An arginine on one helix of the target, an alkylhydroperoxidase from Actinomycetes, lay where the CDR1, CDR2 and CDR3 loops of the starting nanobody converged. The rest of the site combined charged and nonpolar helical surfaces with a loop near the target's C terminus.

Target sequence: MSRLNIAEAAPASYQALIRSQRAVHDSPLDNALCELVKIRVSQLNGCLFCIDMHTTQARRDGESEQRLHHLAAWHESPLYDERERAALAYAEAVTRCENVGDAQWADLRARFPAEEELGHLVLQVALINALNRLAVPLRTEPLLGSPMA

Starting nanobody sequence: AVQLQASGGGFVQPGGSLRLSCAASGFTFYSYPMGWFRQAPGKEREFVSAIVDSEETVYYADSVKGRFTISRDNSKNTVYLQMNSLRAEDTATYYCAADKDLMFILYGPDLVDYWGQGTQVTVSS

Here is the predicted structure of the unmutated complex.
């Protein structure tokens, strides 16, 4: 059903992309925050397997069901702190190809004053978009999780 | 040292059953997603099944859905693969794997932290 098996067709380039994601995972940037960002971007790009995988990983990491359910409408929810809100706003703007204006950038920088964390957040948003933009148009068949019977 | 030891392979007729086991040591088993992969001669290693550390979520390749069941016993540090309704195309060496991040088991197997040695499954009349 997949149009192209990208891991077989371009293994070196694909594995370089996955290694970059491993580097973000191992960075000082909080992985719980990264999972929220990855889920929200995947919702916006319509990537079902990314949504399934990252919500499973987020629950494994202790994320609440309520916060996961609210994520598609995070603006209206009181359950996210200011760092999470800034990261989600940035991720949405980039994903929608909207301008990230100087005021928004200044707010993001204030919430992420450690440049290594900010750099990895910027990379995380780019990386999840890249992964979504491989899986969706290539019709990669999702490995969807199911509950134990 | 980390060890994953797969066992339970053998010769079986089509339609038969086998149960594979993968005993783990040297890491905190209950905090790791576990996976099963297989490789037939002349083919690439392919994903078979995975189980999250909580036993709440399992994954199956389409080719094995409904026939194979993955499970884990955290008290024995062991993951299992119950293989029913076996077919000739299930003939392969089966490997178990572990990584703390589910993404790498499902989509980045070249970066998986730990691999076990394989156990041979042969389905032949």
């Amino acid at each position: 059903m997949s149009r192209l098996n990208i891991a077989e067709a371009a293994p070196a380039s694909y594995q370089a992309l996955i290694r970059s994601q491993r580097a973000v995972h191992d960075s000082p940037l909080d992985n719980a925050l990264c999972e929220l960002v990855k889920i929200r971007v995947s919702q916006l790009n319509g990537c079902l397997f990314c949504i399934d995988m990252h919500t499973t990983q987020a629950r494994r990491d202790g994320e609440s069901e309520q916060r996961l359910h609210h994520l598609a409408a995070w603006h209206e929810s009181p359950l996210y702190d200011e760092r999470e809100r800034a990261a989600l706003a940035y991720a949405e703007a980039v994903t929608r190809c909207e301008n990230v204006g100087d005021a928004q950038w200044a707010d993001l920088r204030a919430r992420f004053p450690a440049e290594e964390e900010l750099g990895h957040l910027v990379l995380q948003v780019a990386l999840i978009n890249a992964l979504n933009r491989l899986a969706v148009p290539l019709r990669t068949e999702p490995l969807l999780g199911s509950p134990m019977a | 040292a980390v060890q994953l030891q797969a066992s339970g392979g053998g010769f079986v007729q089509p339609g038969g059953s086998l149960r594979l086991s993968c005993a783990a040591s040297g890491f905190t088993f209950y905090s790791y997603p576990m996976g099963w992969f297989r490789q037939a001669p002349g083919k690439e290693r392919e994903f078979v099944s995975a189980i999250v550390d909580s036993e709440e979520t399992v994954y199956y390749a389409d080719s094995v859905k409904g026939r194979f069941t993955i499970s884990r016993d955290n008290s024995k540090n062991t993951v299992y693969l119950q293989m029913n309704s076996l077919r000739a195309e299930d003939t392969a060496t089966y490997y178990c794997a572990a990584d703390k991040d589910l993404m790498f088991i499902l989509y980045g197997p070249d970066l998986v932290d730990y691999w076990g040695q394989g156990t041979q499954v042969t389905v032949s009349s």

All structures and binding outcomes described here were predicted by computer, not measured. Each mutant was compared with the reference, meaning the best design up to that point. Residues were numbered sequentially along each chain, not by an antibody scheme.

## Mutant 1: E56G

With E56G in CDR2, the nanobody was predicted to bind more tightly than the starting design. Glycine kept the backbone-to-backbone hydrogen bond that glutamate had made with target Met148. Binder Ile51 gained packing against Met148 and binder Tyr59 a hydrogen bond to target Asp52, although binder Asp53 stopped packing against target Arg60. Glycine's backbone freedom may have helped CDR2 settle against the target loop. This mutant became the reference.

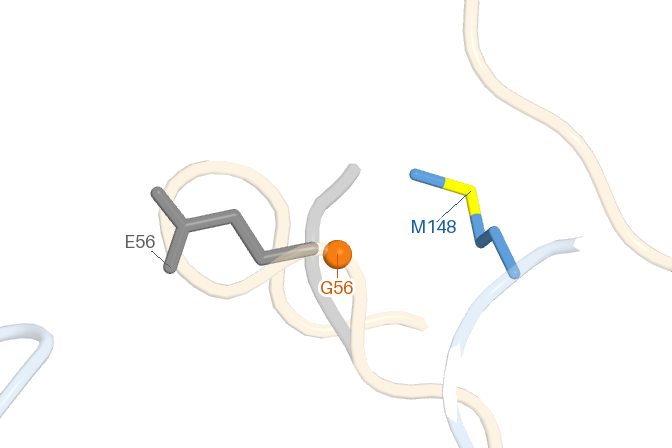
E56G beside target Met148, with the old residue in gray, the new in orange and the target in blue. These views use one predicted model apiece and draw its polar contacts as dashes; some don't hold up in repeat predictions, and the text doesn't count them.

## Mutant 2: Y107I

The CDR3 substitution Y107I also tightened predicted binding. Tyrosine had rested against target Phe49 and Met53, whereas isoleucine kept Phe49 and exchanged Met53 for Ile18. A compact, branched hydrocarbon appeared to suit this nonpolar patch better than a phenol ring. Y107I was carried forward with E56G.

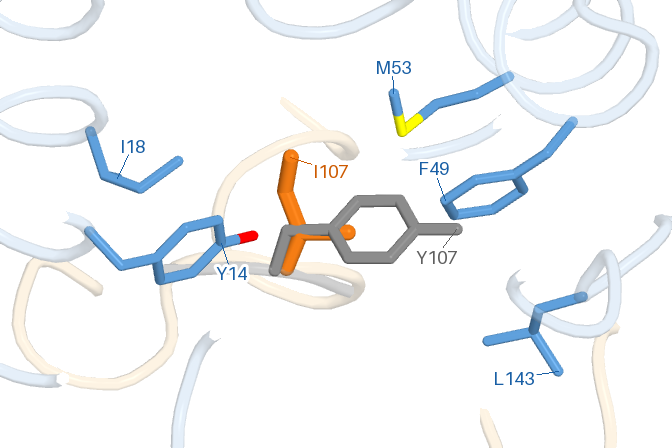
Y107I among target Tyr14, Ile18, Phe49, Met53 and Leu143.

## Mutant 3: V58T

The V58T mutant, altered in CDR2, was predicted to bind more weakly and was set aside. Like valine, threonine paired its backbone with target Ser146 and lay against Met148, and it added a further hydrogen bond to the Ser146 backbone. That bond may not have repaid the cost of drawing a hydroxyl out of water.

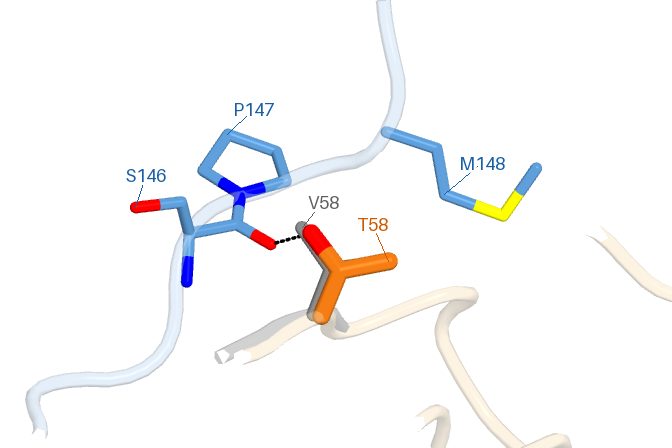
V58T alongside target Ser146, Pro147 and Met148.

## Mutant 4: L102S

Predicted binding weakened with L102S in CDR3. Leucine had covered target Met53 and Thr56 while its backbone hydrogen-bonded to Gln57. Serine still bonded to Gln57 but lost the packing. Binder Val52 also traded its packing for a backbone hydrogen bond to target Arg60, and binder Ile51 left target Met148. Serine was probably too small and polar to cover this helix face, and leucine was retained.

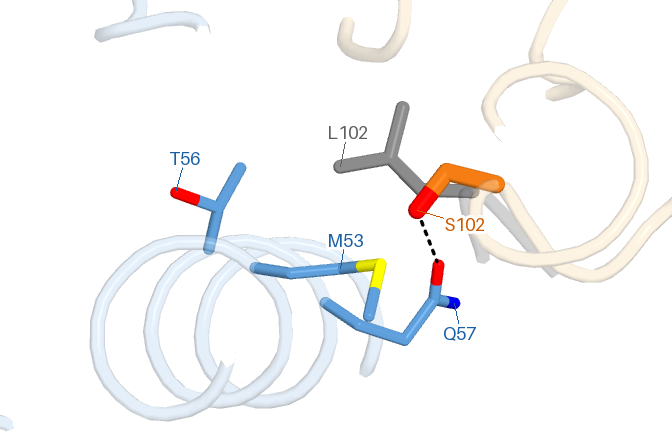
L102S with target Met53, Thr56 and Gln57.

## Mutant 5: G56L

G56L gave a nanobody predicted to bind more weakly, so glycine stayed. Leucine only grazed target Pro147, and the backbone hydrogen bond to Met148 disappeared. Binder Ile51 and Thr57 lost packing, while binder Val58 gained a backbone bond to target Gly145. The pattern suggested that a bulky side chain here shifted the alignment of CDR2 with the target loop.

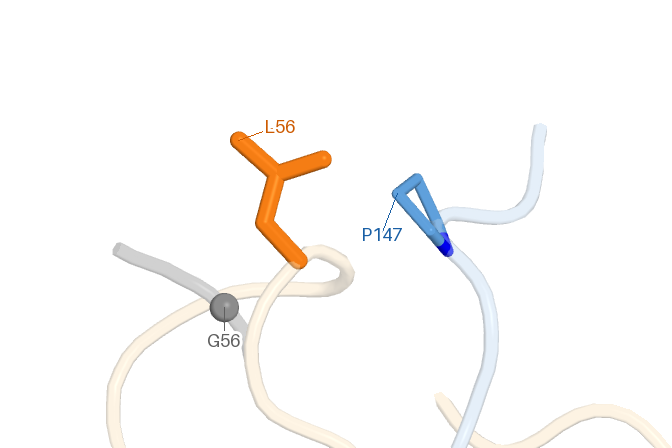
G56L near target Pro147, with the old binder superimposed on the new pose.

## Mutant 6: D99Y

The nanobody carrying D99Y in CDR3 was predicted to bind far more weakly and was dropped. Aspartate had formed a salt bridge with target Arg22. The mutant could not be placed reliably, leaving the tyrosine's contacts unknown. Loss of the charge pair was a plausible cause, perhaps compounded by the bulk of the ring.

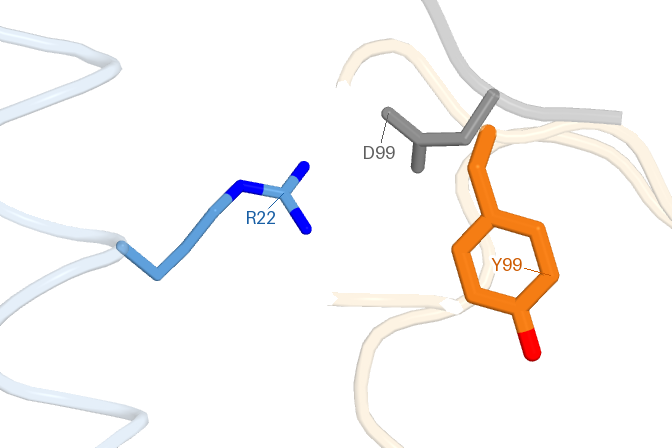
D99Y and target Arg22.

## Mutant 7: Y59R

Weaker binding was predicted for Y59R in CDR2. Tyrosine had hydrogen-bonded to target Asp52 and Thr56 and lain against Thr56, Leu143, Leu144 and Gly145. Arginine made a salt bridge with Asp52 and bonded to Thr56 and the Leu143 backbone, but packed against only the leucines. Binder Ile51 and Gly56 also lost hold of target Met148. The flat ring, which was retained, seemed to fit between helix and loop better than a flexible, charged chain.

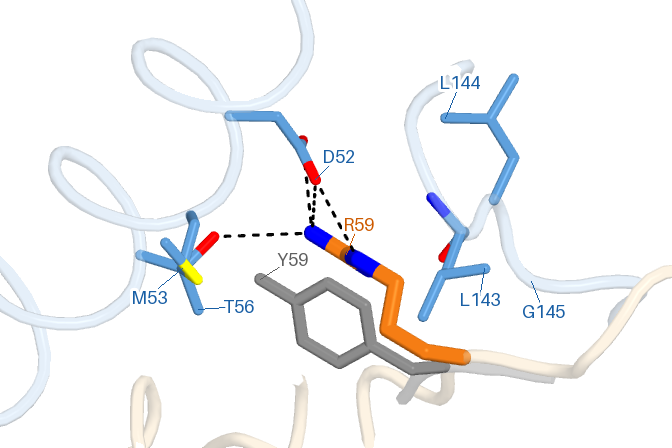
Y59R with target Asp52, Met53, Thr56, Leu143, Leu144 and Gly145.

## Mutant 8: L111I

L111I in CDR3 left predicted binding essentially unchanged. Both isomers lay against target Ile18 and Arg19 and made a backbone hydrogen bond to Arg22, and isoleucine also packed against Arg22. Either shape of hydrocarbon apparently served on this surface. The reference kept leucine.

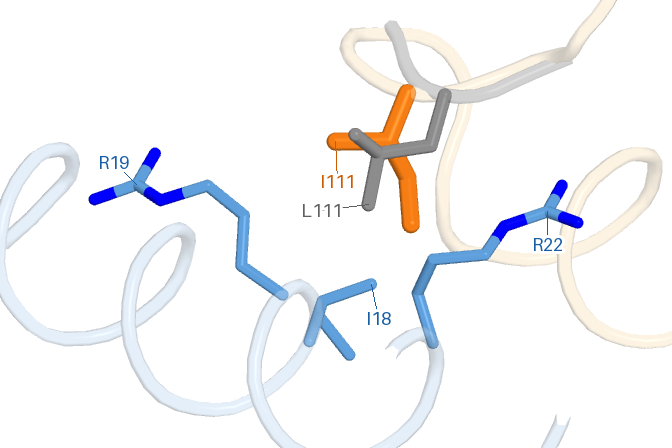
L111I against target Ile18, Arg19 and Arg22.

## Mutant 9: V52Y

With V52Y in CDR2, the nanobody was predicted to bind much more weakly, and valine was kept. Tyrosine preserved valine's packing against target Thr56 and Arg60 and added a hydrogen bond to Gln57. However, binder Thr57 came away from target Thr56, and binder Tyr59 lost its bond to target Asp52. The large ring may have crowded its neighbours, though the contacts only partly explained so large an effect.

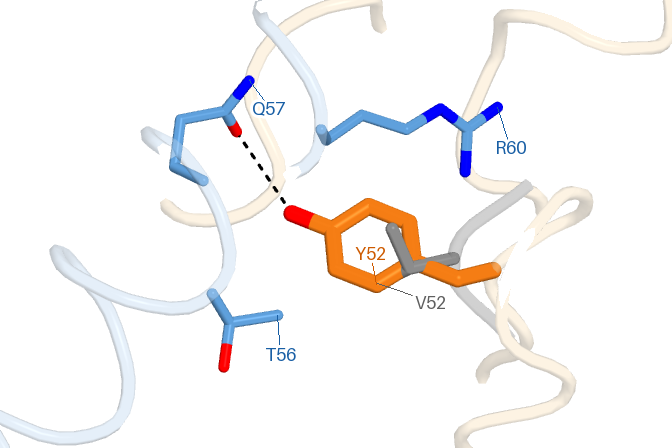
V52Y with target Thr56, Gln57 and Arg60.

## Mutant 10: Y32F

The CDR1 mutant Y32F was predicted to bind about as tightly as the reference and was not adopted. Either ring merely brushed target Arg60, so the tyrosine hydroxyl probably contributed little to the interface.

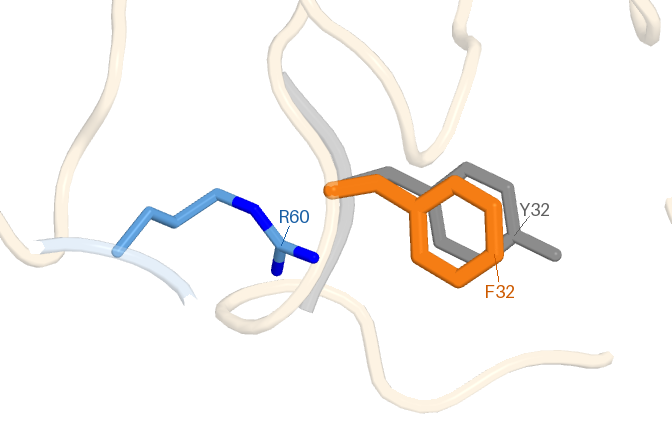
Y32F near target Arg60.

## Mutant 11: S54Y

S54Y in CDR2 made no appreciable difference to predicted binding. Serine had touched target Arg60, and tyrosine extended the contact to Arg59. Aromatic rings can lie favorably against arginine, but the added surface brought no evident benefit here. Serine remained in the reference.

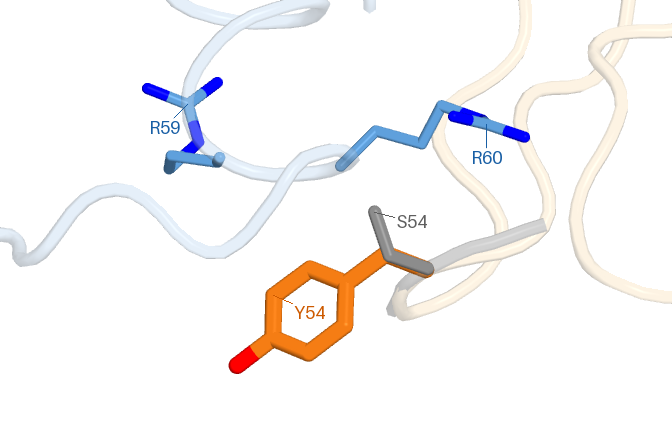
S54Y beside target Arg59 and Arg60.

## Mutant 12: P33I

The P33I mutant, altered in CDR1, was predicted to bind far more tightly. Proline had only skimmed target Arg60 in the reference, whereas isoleucine packed against it. Binder Glu55 also gained a salt bridge with target Arg59, while binder Val52 lost contact with target Thr56. Arginine offers a hydrocarbon stem as well as a charge, and better cover of that stem may have driven the gain. P33I joined E56G and Y107I in the reference.

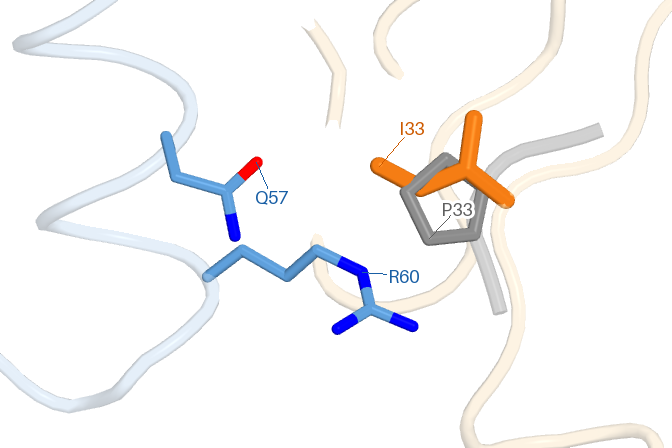
P33I with target Gln57 and Arg60.

## Mutant 13: D99P

Predicted binding fell sharply with D99P, which was discarded. The salt bridge to target Arg22 vanished, and proline made no persistent contact in its place. Further along CDR3, Lys100 and Asp101 lost their hydrogen bonds to target Gln57 and His25, respectively, and binder Phe104 left target Ile18. Proline may have distorted the loop, but the similar outcome with tyrosine pointed to the missing carboxylate as a shared cause.

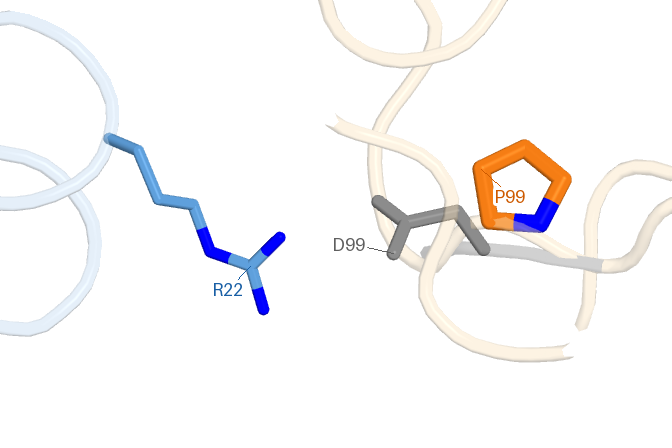
D99P and target Arg22.

## Mutant 14: L111D

L111D produced a nanobody predicted to bind far more weakly, so leucine stayed. Aspartate kept the backbone hydrogen bond to target Arg22 and the contact with Arg19, but lost leucine's packing against Ile18 and Arg22. Other CDR3 contacts rearranged, and binder Asp101 no longer bonded to target His25. Given the tolerance for isoleucine, this position seemed to need nonpolar bulk despite the nearby positive charges.

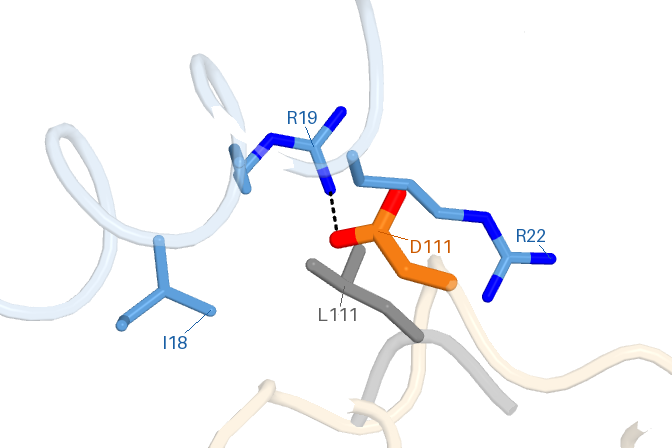
L111D against target Ile18, Arg19 and Arg22.

## Mutant 15: I107N

The I107N mutant was predicted to bind more weakly and was not kept. Asparagine remained against target Phe49 but lost isoleucine's contact with Ile18. Binder Leu106 picked up contact with Phe49, while binder Glu55 parted from target Arg59. A polar amide was probably a poor match for this hydrophobic patch.

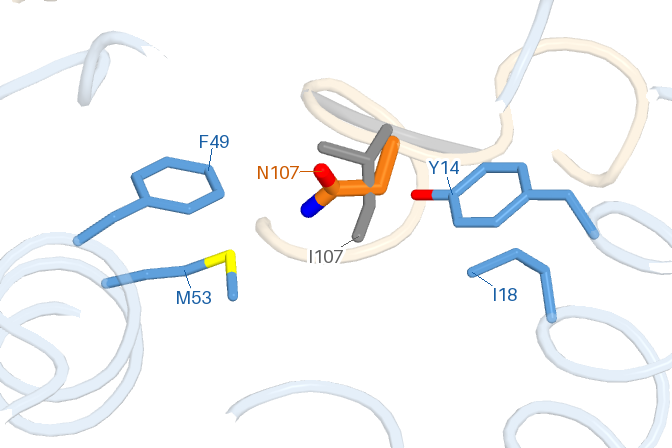
I107N among target Tyr14, Ile18, Phe49 and Met53.

## Mutant 16: E55R

Much weaker binding was predicted for the CDR2 charge reversal E55R. Glutamate had packed against target Arg59 and formed a salt bridge with it, whereas arginine found no stable partner. Binder Tyr59 also lost its hydrogen bond to target Asp52. Repulsion from target Arg59 and Arg60 likely added to the cost, and glutamate was retained.

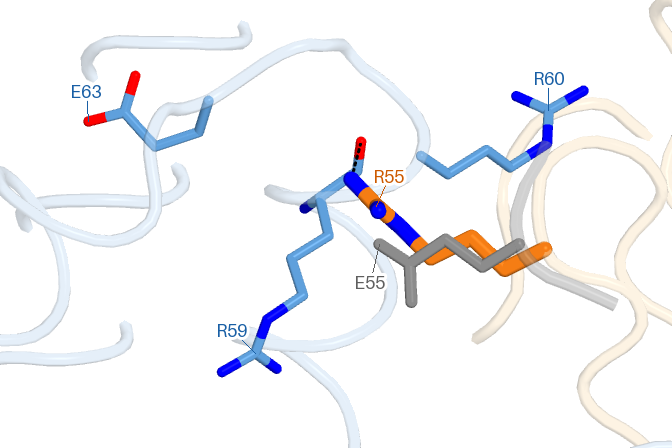
E55R near target Arg59, Arg60 and Glu63.

## Mutant 17: F104W

With F104W in CDR3, predicted binding stayed about level, and the reference was unchanged. Tryptophan covered target Ile18, Gln21, Arg22 and His25 just as phenylalanine had, suggesting room for either ring. Binder Thr57 left target Thr56, and binder Glu55 lost its salt bridge with target Arg59. That these losses carried no clear net cost hinted that E55R had suffered from more than a missing bridge.

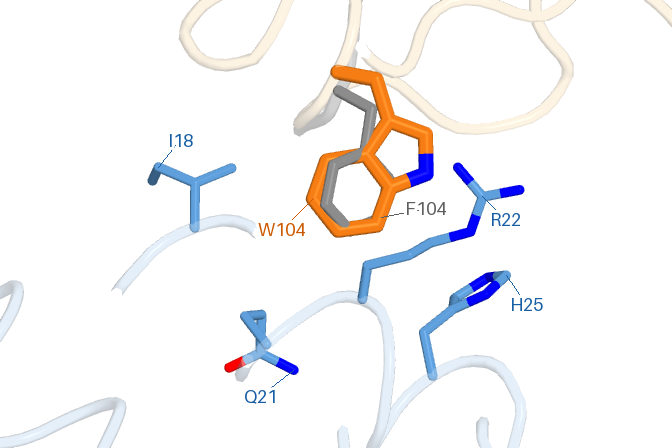
F104W with target Ile18, Gln21, Arg22 and His25.

## Mutant 18: I107F

The nanobody bearing I107F was predicted to bind more weakly, and isoleucine was kept. Like the original tyrosine, phenylalanine lay against target Phe49 and Met53 and missed Ile18. Binder Glu55 also lost contact with target Arg59. Hydrophobicity alone thus appeared insufficient: of the residues tried here, only isoleucine reached both Ile18 and Phe49.

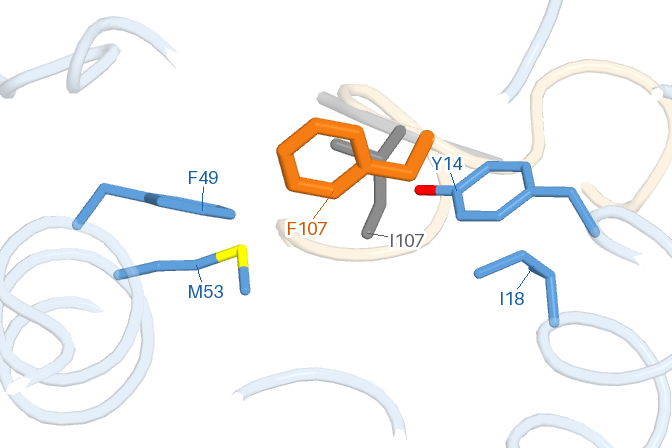
I107F among target Tyr14, Ile18, Phe49 and Met53.

## The final design and the preferences of the site

The best design combined P33I, E56G and Y107I. Its interface was modelled with confidence, and it was predicted to bind far more tightly than the starting nanobody.

Final nanobody sequence: AVQLQASGGGFVQPGGSLRLSCAASGFTFYSYIMGWFRQAPGKEREFVSAIVDSEGTVYYADSVKGRFTISRDNSKNTVYLQMNSLRAEDTATYYCAADKDLMFILIGPDLVDYWGQGTQVTVSS

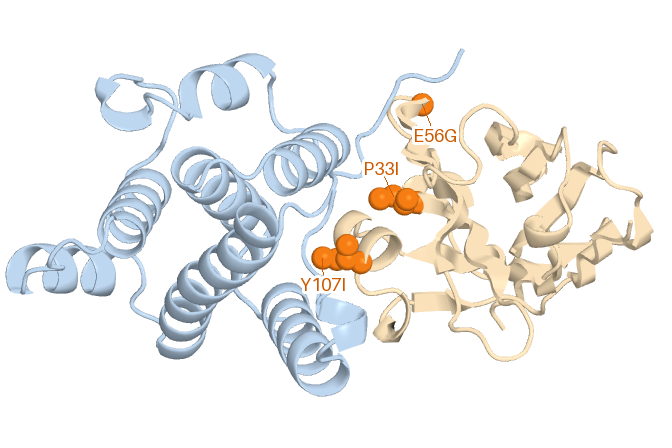
The whole final complex, with the target in pale blue, the binder in pale orange and the substitutions P33I, E56G and Y107I as orange spheres.

On the target's helices, the predictions favored aliphatic side chains of matching size. These were binder Ile33 and the compact Val52 against target Arg60, binder Leu102 over target Met53 and Thr56, and binder Ile107 between target Ile18 and Phe49. Around target Ile18 and Arg22, binder position 111 accepted leucine or isoleucine, and position 104 phenylalanine or tryptophan. Acidic residues were favored at binder positions 99 and 55, opposite target Arg22 and Arg59, respectively.

Along the target's C-terminal loop, the predictions favored backbone pairing through binder Gly56 and Val58, with the ring of binder Tyr59 linking that loop to the adjacent helix. The substitutions tried at binder positions 32 and 54 mattered little.

The changes most strongly disfavored in the binder were removing the acid at 99, reversing the charge at 55, and placing a large ring at 52 or an acid at 111. The predictions also went against polar replacements at 58, 102 and 107, aromatic rings at 107, leucine at 56 and arginine at 59. An added hydrogen bond or salt bridge did not by itself ensure tighter predicted binding, particularly where existing packing was lost.